The target was a DUF2188 domain-containing protein from Cellulomonadaceae.

Target sequence: MVQVHTVYEAYTWRNMVDGLQQGTPWTSRTTAVAEGRAIAIELACEHSVHDVDGSVLERRDYGAAEPGVWPGAMRYTA

Starting 75-residue minibinder: SLEELAEKVVDEFAESGNPELETAAIFFYRFAQKNNIPPELVQKIFSIFKKEIKNPDSVESFIRYIRKFKPKLLQ

Here is the predicted structure of the unmutated complex.
């Protein structure tokens, strides 16, 4: 099951998918969360945001049930 | 840098309280990064996007605009 995890690691906020960093390491949590959300929408999967202590600050599932909000825009490539 | 510009724009959009706008800015940032769009042009496009951010439908309109705009800019 694919999930996007926004975590604090190596002094930056970064997004992890299957244990691999995706996108950019950010100093701003707000920006990293926004990128994590964008990735989760693209992958149609769950996004979780983890605080520095490991607690979950936010969790949202972008799978299944959001046709017509952003999904069409997310698949826009050219 | 493109990262600094994107972060600044996301911070500005965070003040609006609409997370869809933050997400749209990141979609464009990732698009610009993938296509090596010059930072000067990215800044101009973010300026246009800021004018368009007044309502929920503007995010889809902005992405559609960038799609039409992007092929011309890459050439």
């Amino acid at each position: 099951m694919v999930q996007v995890h926004t975590v604090y690691e190596a002094y930056t906020w970064r997004n992890m998918v299957d244990g691999l960093q995706q996108g950019t390491p950010w100093t701003s949590r707000t920006t990293a969360v926004a990128e994590g959300r964008a990735i989760a929408i693209e992958l149609a999967c769950e996004h979780s945001v983890h605080d520095v202590d490991g607690s979950v600050l936010e969790r949202r599932d972008y799978g299944a049930a959001e046709p017509g909000v952003w999904p069409g825009a997310m698949r826009y490539t050219a | 840098s493109l990262e600094e510009l994107a972060e600044k724009v996301v911070d500005e959009f965070a003040e609006s309280g609409n997370p869809e706008l933050e997400t749209a800015a990141i979609f464009f940032y990732r698009f610009a990064q993938k296509n090596n769009i010059p930072p000067e042009l990215v800044q101009k496009i973010f300026s246009i996007f800021k004018k368009e951010i007044k309502n929920p439908d503007s995010v889809e309109s902005f992405i559609r605009y960038i799609r039409k705009f992007k092929p011309k800019l890459l050439q």

The site ran along a target helix, from T30 to E42, flanked by loops bearing W26 and W70. Binder helix 1 lay against the W26 loop, helix 2 followed the target helix, and helix 4 reached W70 and Y76. All structures and binding effects here came from computation, not experiment. Each variant was compared with the parent, the best design up to that point.

The first variant, E3->R/I66->M, was predicted to bind more weakly. Binder E3 in helix 1 had rested on target W26, while I66 in helix 4 had no stable contact. The variant could not be placed reliably, and neither replacement could be singled out.

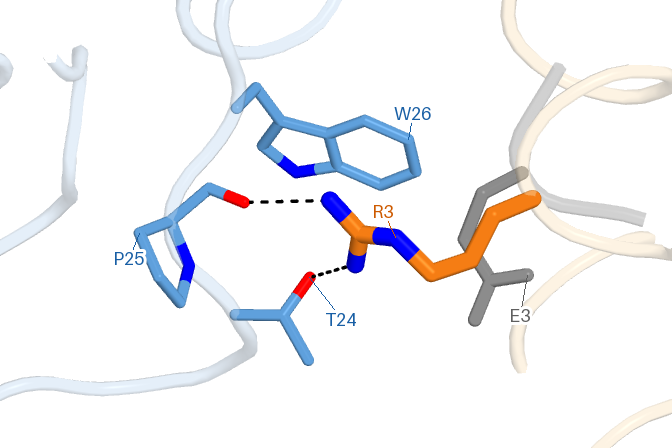
E3->R near target T24, P25 and W26, with the old side chain gray, the new one orange and target residues blue. Dashes in these pictures mark polar contacts in a single prediction; the text goes by what most predictions agree on, which may be fewer bonds.

A14->M also weakened predicted binding. This helix 1 alanine had only grazed target T30, and with methionine the model found no dependable arrangement. There may have been too little room for a longer side chain.

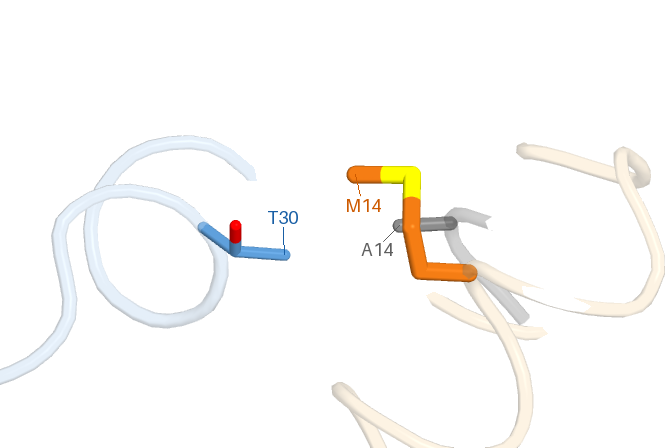
A14->M beside target T30.

P19->E/R67->K was predicted to bind more tightly and became the parent. In helix 2, P19 had just brushed target R37, whereas glutamate lay against it and formed salt bridges with both R37 and R60. K67 gave up the arginine's contact with target Y76, and binder D11 gained a hydrogen bond to target S28. Pairing an acid with two arginines was the likeliest benefit, though it was not tested alone.

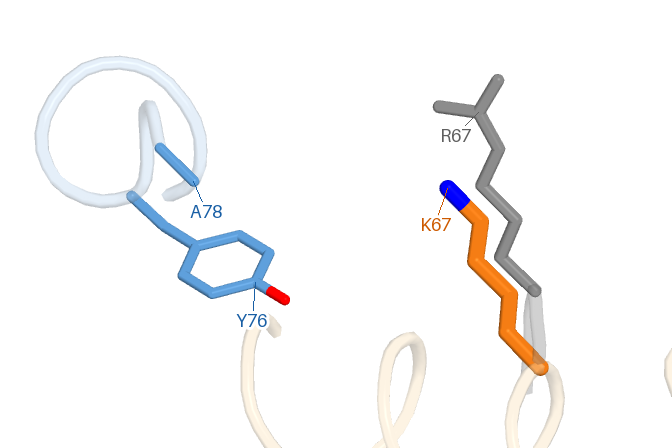
R67->K with target Y76 and A78.

E3->T/D11->E/E20->K tightened predicted binding again and was carried forward. Each new residue kept its predecessor's target partner: T3 touched W26, E11 hydrogen-bonded to S28, and K20 in helix 2 lay on W70. Elsewhere, binder A6 reached target W26, E7 bonded to the backbone of target T27, and E22 paired with target R37. Binder V10 lost target T30, and R30 lost its salt bridge to target E42. The gain could not be assigned to one replacement.

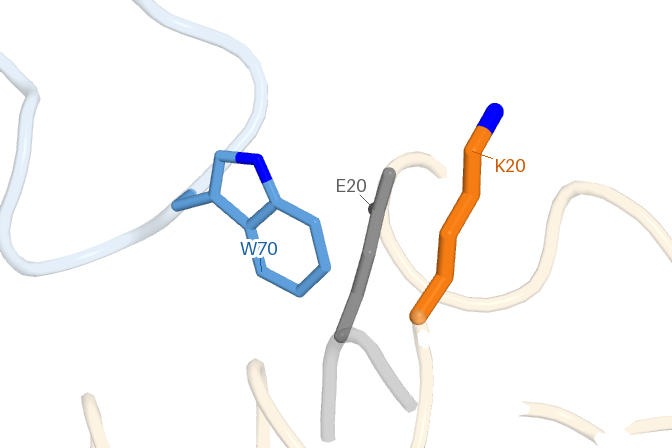
E20->K beside target W70.

A24->M/I26->N was predicted to bind much more weakly, with no reliable placement. Both positions lay in helix 2, where A24 had no lasting contact but I26 had nestled against target W26, A34, E35 and A38. Putting a polar amide on that largely nonpolar patch probably cost packing, although the methionine may have contributed.

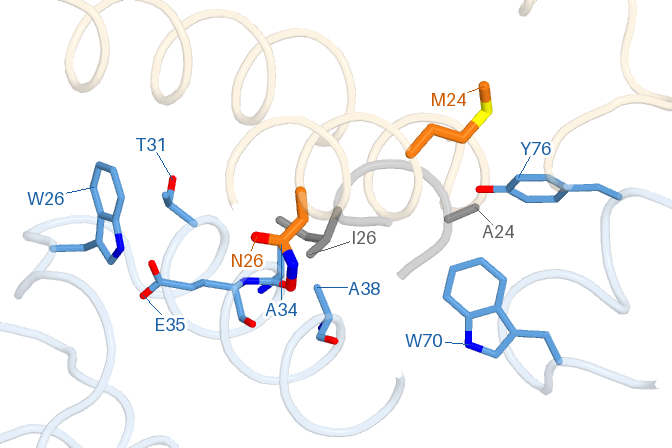
I26->N and A24->M with target W26, T31, A34, E35, A38, W70 and Y76.

Predicted binding also fell steeply with T23->E/F31->Y. Binder T23 in helix 2 had hydrogen-bonded to target R37 and touched A38 and W70, whereas glutamate made only a salt bridge to R37. Neither residue at binder position 31 engaged the target. The binder moved, separating K20 from target W70 and F27 from target A38 and E42. A new ion pair apparently could not make up for the lost fit.

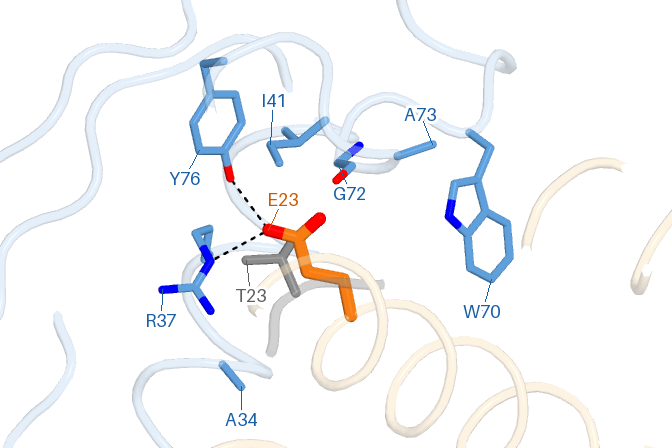
T23->E with target A34, R37, I41, W70 and Y76 among the surrounding residues.

For A24->Y/F31->Q, the prediction was weaker binding. Tyrosine reached target M74, which the alanine had not, and binder F27 gained the same partner, while Q31 stayed out of contact. However, binder E22 lost its salt bridge to target R37, and I26 left target A38. The added contacts seemed a poor trade for those along the target helix.

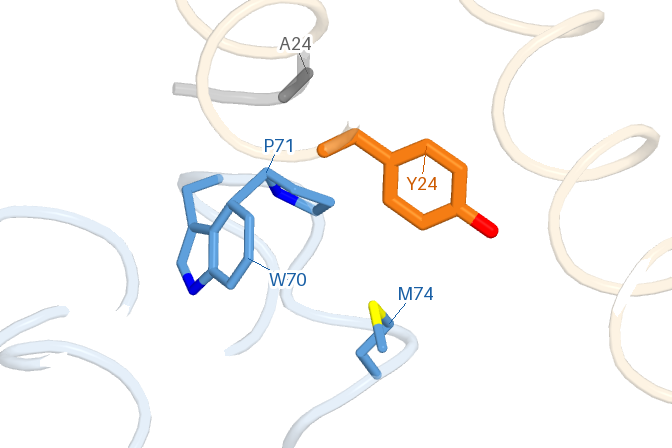
A24->Y near target W70, P71 and M74.

E11->F/F27->R was predicted to bind far more weakly and could not be positioned with confidence. Binder E11 had hydrogen-bonded to target S28, which a phenylalanine side chain cannot do. The F27 ring in helix 2 had covered target A38, I41, E42, P71 and G72, a mostly nonpolar surface ill suited to arginine's charge. Either mismatch could have been responsible.

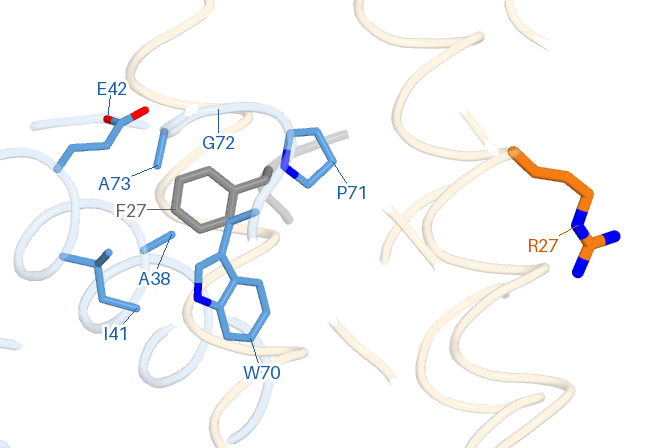
F27->R laid onto the parent's pose, with target A38, I41, E42 and W70 through A73.

Y29->E alone sharply weakened predicted binding and left the placement uncertain. This helix 2 tyrosine had hydrogen-bonded to target T24 and leaned on target W26. Glutamate lacked both the ring and the donor hydroxyl, and its charge may have been unwelcome near target E35.

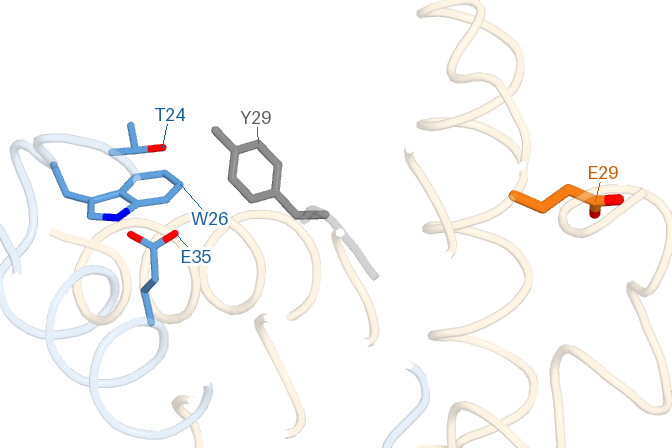
Y29->E laid onto the parent's pose, with target T24, W26 and E35.

R30->N/F31->L/Q75->R was predicted to bind more weakly. Binder R30 in helix 2 had lain along target E35 and I39 and formed a salt bridge with E35, and the short, neutral asparagine did neither. Binder positions 31 and 75 stayed clear of the target. Binder E11 settled against target S28, but A6 and I26 both lost target W26. Removing the arginine was the most direct explanation, though it was not isolated.

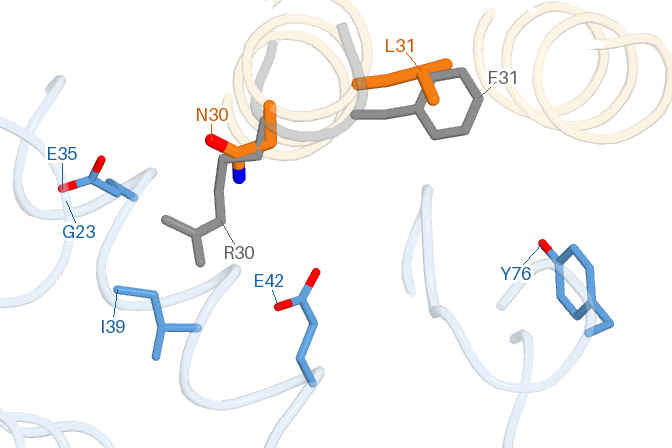
R30->N and F31->L with target G23, E35, I39, E42 and Y76.

With A6->G/E19->K/V59->A, predicted binding dropped heavily and no trustworthy complex emerged. Lysine put a positive charge where binder E19 had paired with target R37 and R60, suggesting repulsion. Glycine also removed the methyl group that had touched target W26 and may have loosened helix 1. V59, in a binder loop, had no persistent contact in this parent.

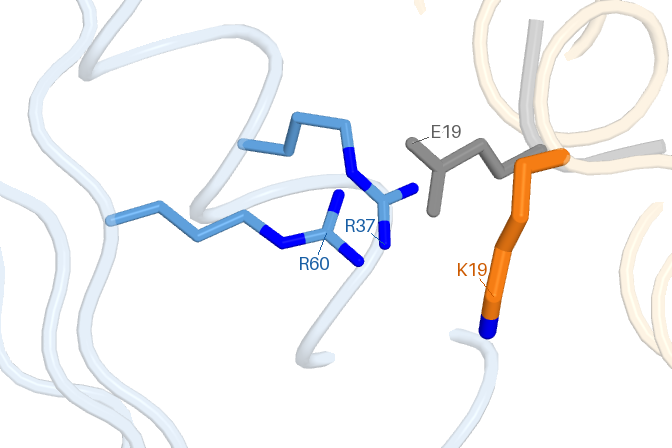
E19->K laid onto the parent's pose, facing target R37 and R60.

F62->Q was likewise predicted to bind much more weakly, again without a dependable placement. F62 in helix 4 had made no stable target contact, so the interface did not explain the loss. The ring may have supported the binder's own core.

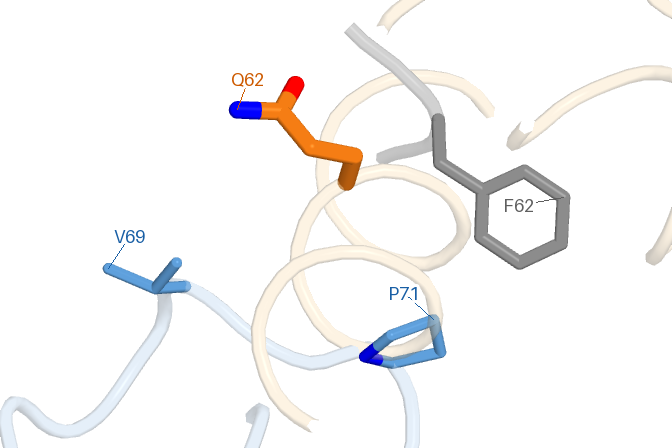
F62->Q laid onto the parent's pose, near target V69 and P71.

The variant V59->P was predicted to bind more tightly and became the parent. Proline sat against target W70, which valine had not held in the previous parent, and the binder settled into a new position. Binder P56 gained a backbone hydrogen bond to W70, K20 reached target M74, and R30 recovered its salt bridge with target E42. In exchange, binder E7 lost a hydrogen bond to target T27, T23 left target A38, and I26 left target W26. Proline rings stack well on tryptophan, and this one may also have stiffened the loop.

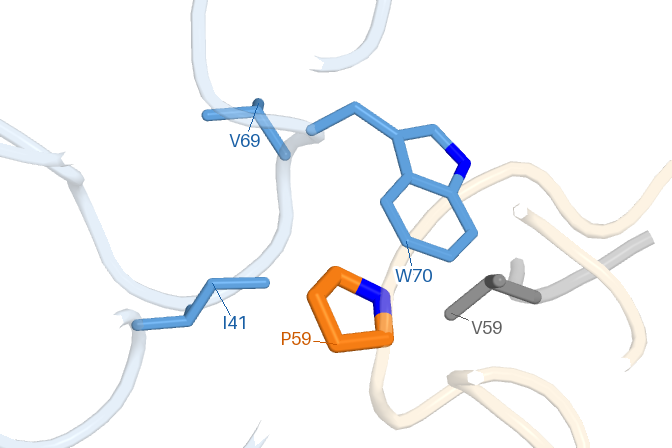
V59->P with the old binder laid onto the new pose, near target I41, V69 and W70.

S58->F greatly weakened predicted binding. The small loop serine had fitted against target G68 and V69, but phenylalanine found no steady partner. As the binder shifted, K20 lost target M74 and T23 lost its hold on target R37. The ring was probably too bulky for this close approach between loops.

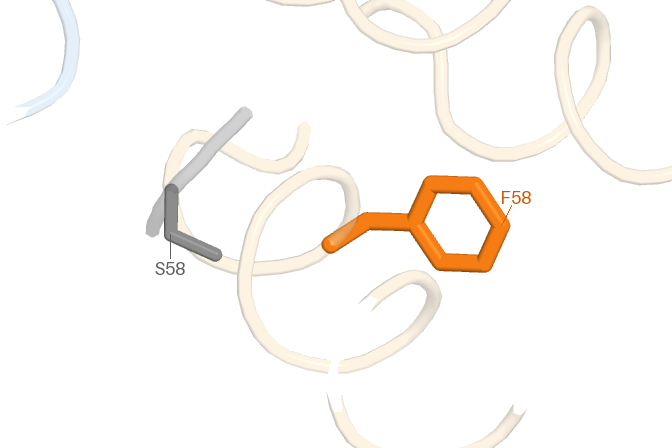
S58->F with the old binder laid onto the new pose and no target residue close enough to draw.

K20->A, too, was predicted to bind far more weakly. Lysine had stretched across target W70 and M74, and alanine reached neither. The binder moved, with P56 losing target W70 and S58 losing target G68. Since glutamate here had also touched W70, side-chain length may have mattered more than charge.

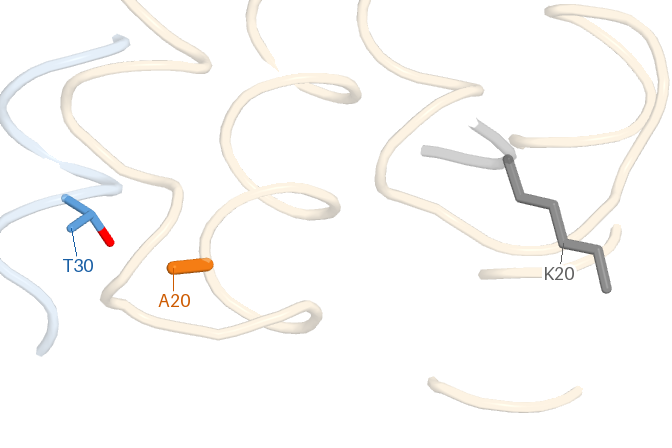
K20->A with the old binder laid onto the new pose and target T30 shown.

A large loss in predicted binding followed A24->G/Y29->F/D57->P. Binder F29 kept the contact with target W26 but lacked the hydroxyl that had bonded to target T24. G24 and P57 lost their predecessors' faint contacts with the target's W70 loop. In the shifted complex, binder V10 gained target T30 and T23 traded target R37 for A38, which I26 lost. The missing hydroxyl, a more flexible helix or an altered loop could each have contributed.

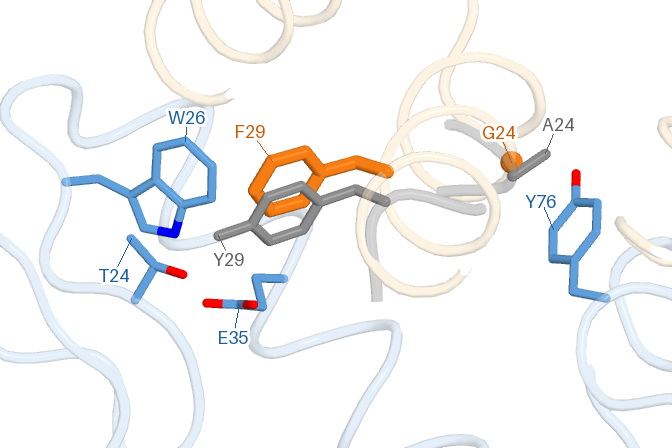
Y29->F and A24->G with target T24, W26, E35 and Y76.

P56->Y/P59->E was predicted to bind much more weakly. Both loop prolines had rested on target W70, and neither new residue held the target. The backbone hydrogen bond from position 56 vanished, as did the contacts of binder S58 with target G68 and V69 and of K20 with target M74. Binder V10 and T23 gained target T30 and A38, respectively, but this apparently did not offset the released loop.

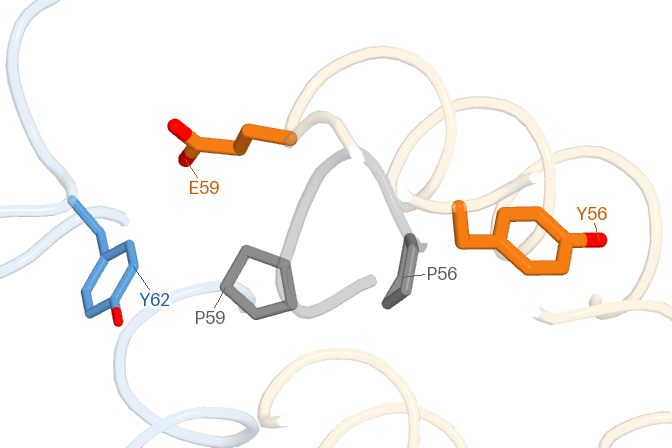
P59->E and P56->Y with the old binder laid onto the new pose and target Y62 shown.

For E19->P/P56->G/D57->G, the model also predicted far weaker binding. Binder P19 only skimmed target R37 and W70, forfeiting both salt bridges, and the two glycines made no lasting contact. The binder shifted, gaining contacts with target T27, V69 and A38 through E7, K20 and T23. Meanwhile K20 lost target M74, T23 no longer lay against R37, and I26 left A38. Lost charge pairing and a floppier loop were both plausible causes.

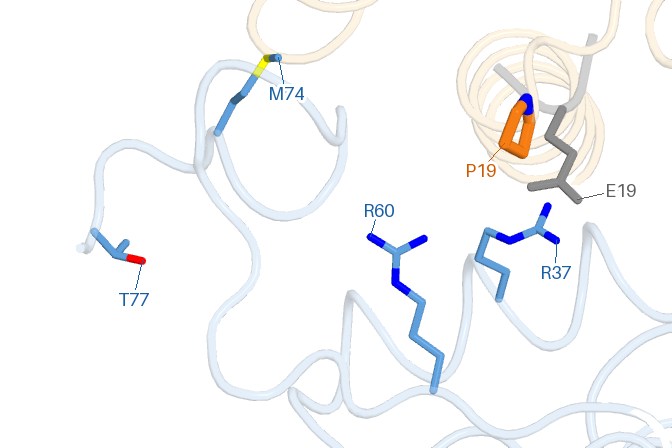
E19->P with target R37, R60, M74 and T77.

The best design carried E3->T/D11->E/P19->E/E20->K/V59->P/R67->K. It was predicted to bind much more tightly than the starting design, with a confidently modelled interface.

Final sequence: SLTELAEKVVEEFAESGNEKLETAAIFFYRFAQKNNIPPELVQKIFSIFKKEIKNPDSPESFIRYIKKFKPKLLQ

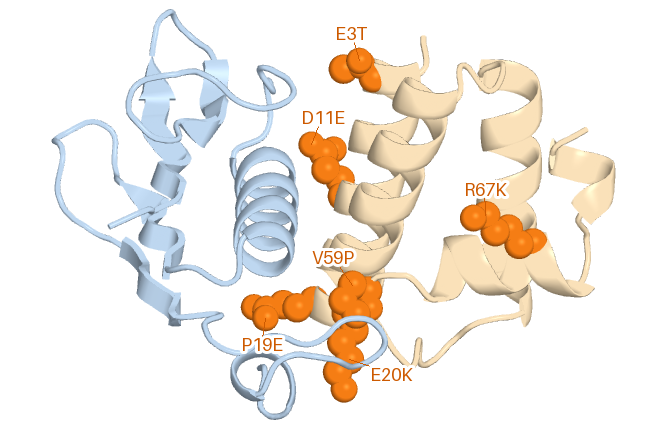
The whole final complex, with the target pale blue, the binder pale orange and side chains that differ from the start as orange spheres.

Against this target, the predictions favored a helix 2 with nonpolar I26 and F27 covering target A34, A38 and I41, and complementary charges on either side. Acids at binder positions 19 and 22 met target R37, with E19 also reaching R60, while binder R30 met target E35 and E42. A compact hydrogen-bonding threonine suited position 23. At the target's W26 loop, the favored design used tyrosine at 29, small residues at 3 and 6, and glutamates at 7 and 11 for hydrogen bonds. Target W70 was best served by a long side chain at binder position 20 and prolines at 56 and 59, with a small serine at 58.

The clearest things to avoid, each tested alone, were bulk at binder positions 14 and 58, truncation at 20, an acid at 29 and loss of the phenylalanine at 62. With less certainty, because they came in combinations, the predictions also disfavored a positive charge at 19, polar residues at 26 and 27, a short neutral residue at 30, and replacing A24 or F31.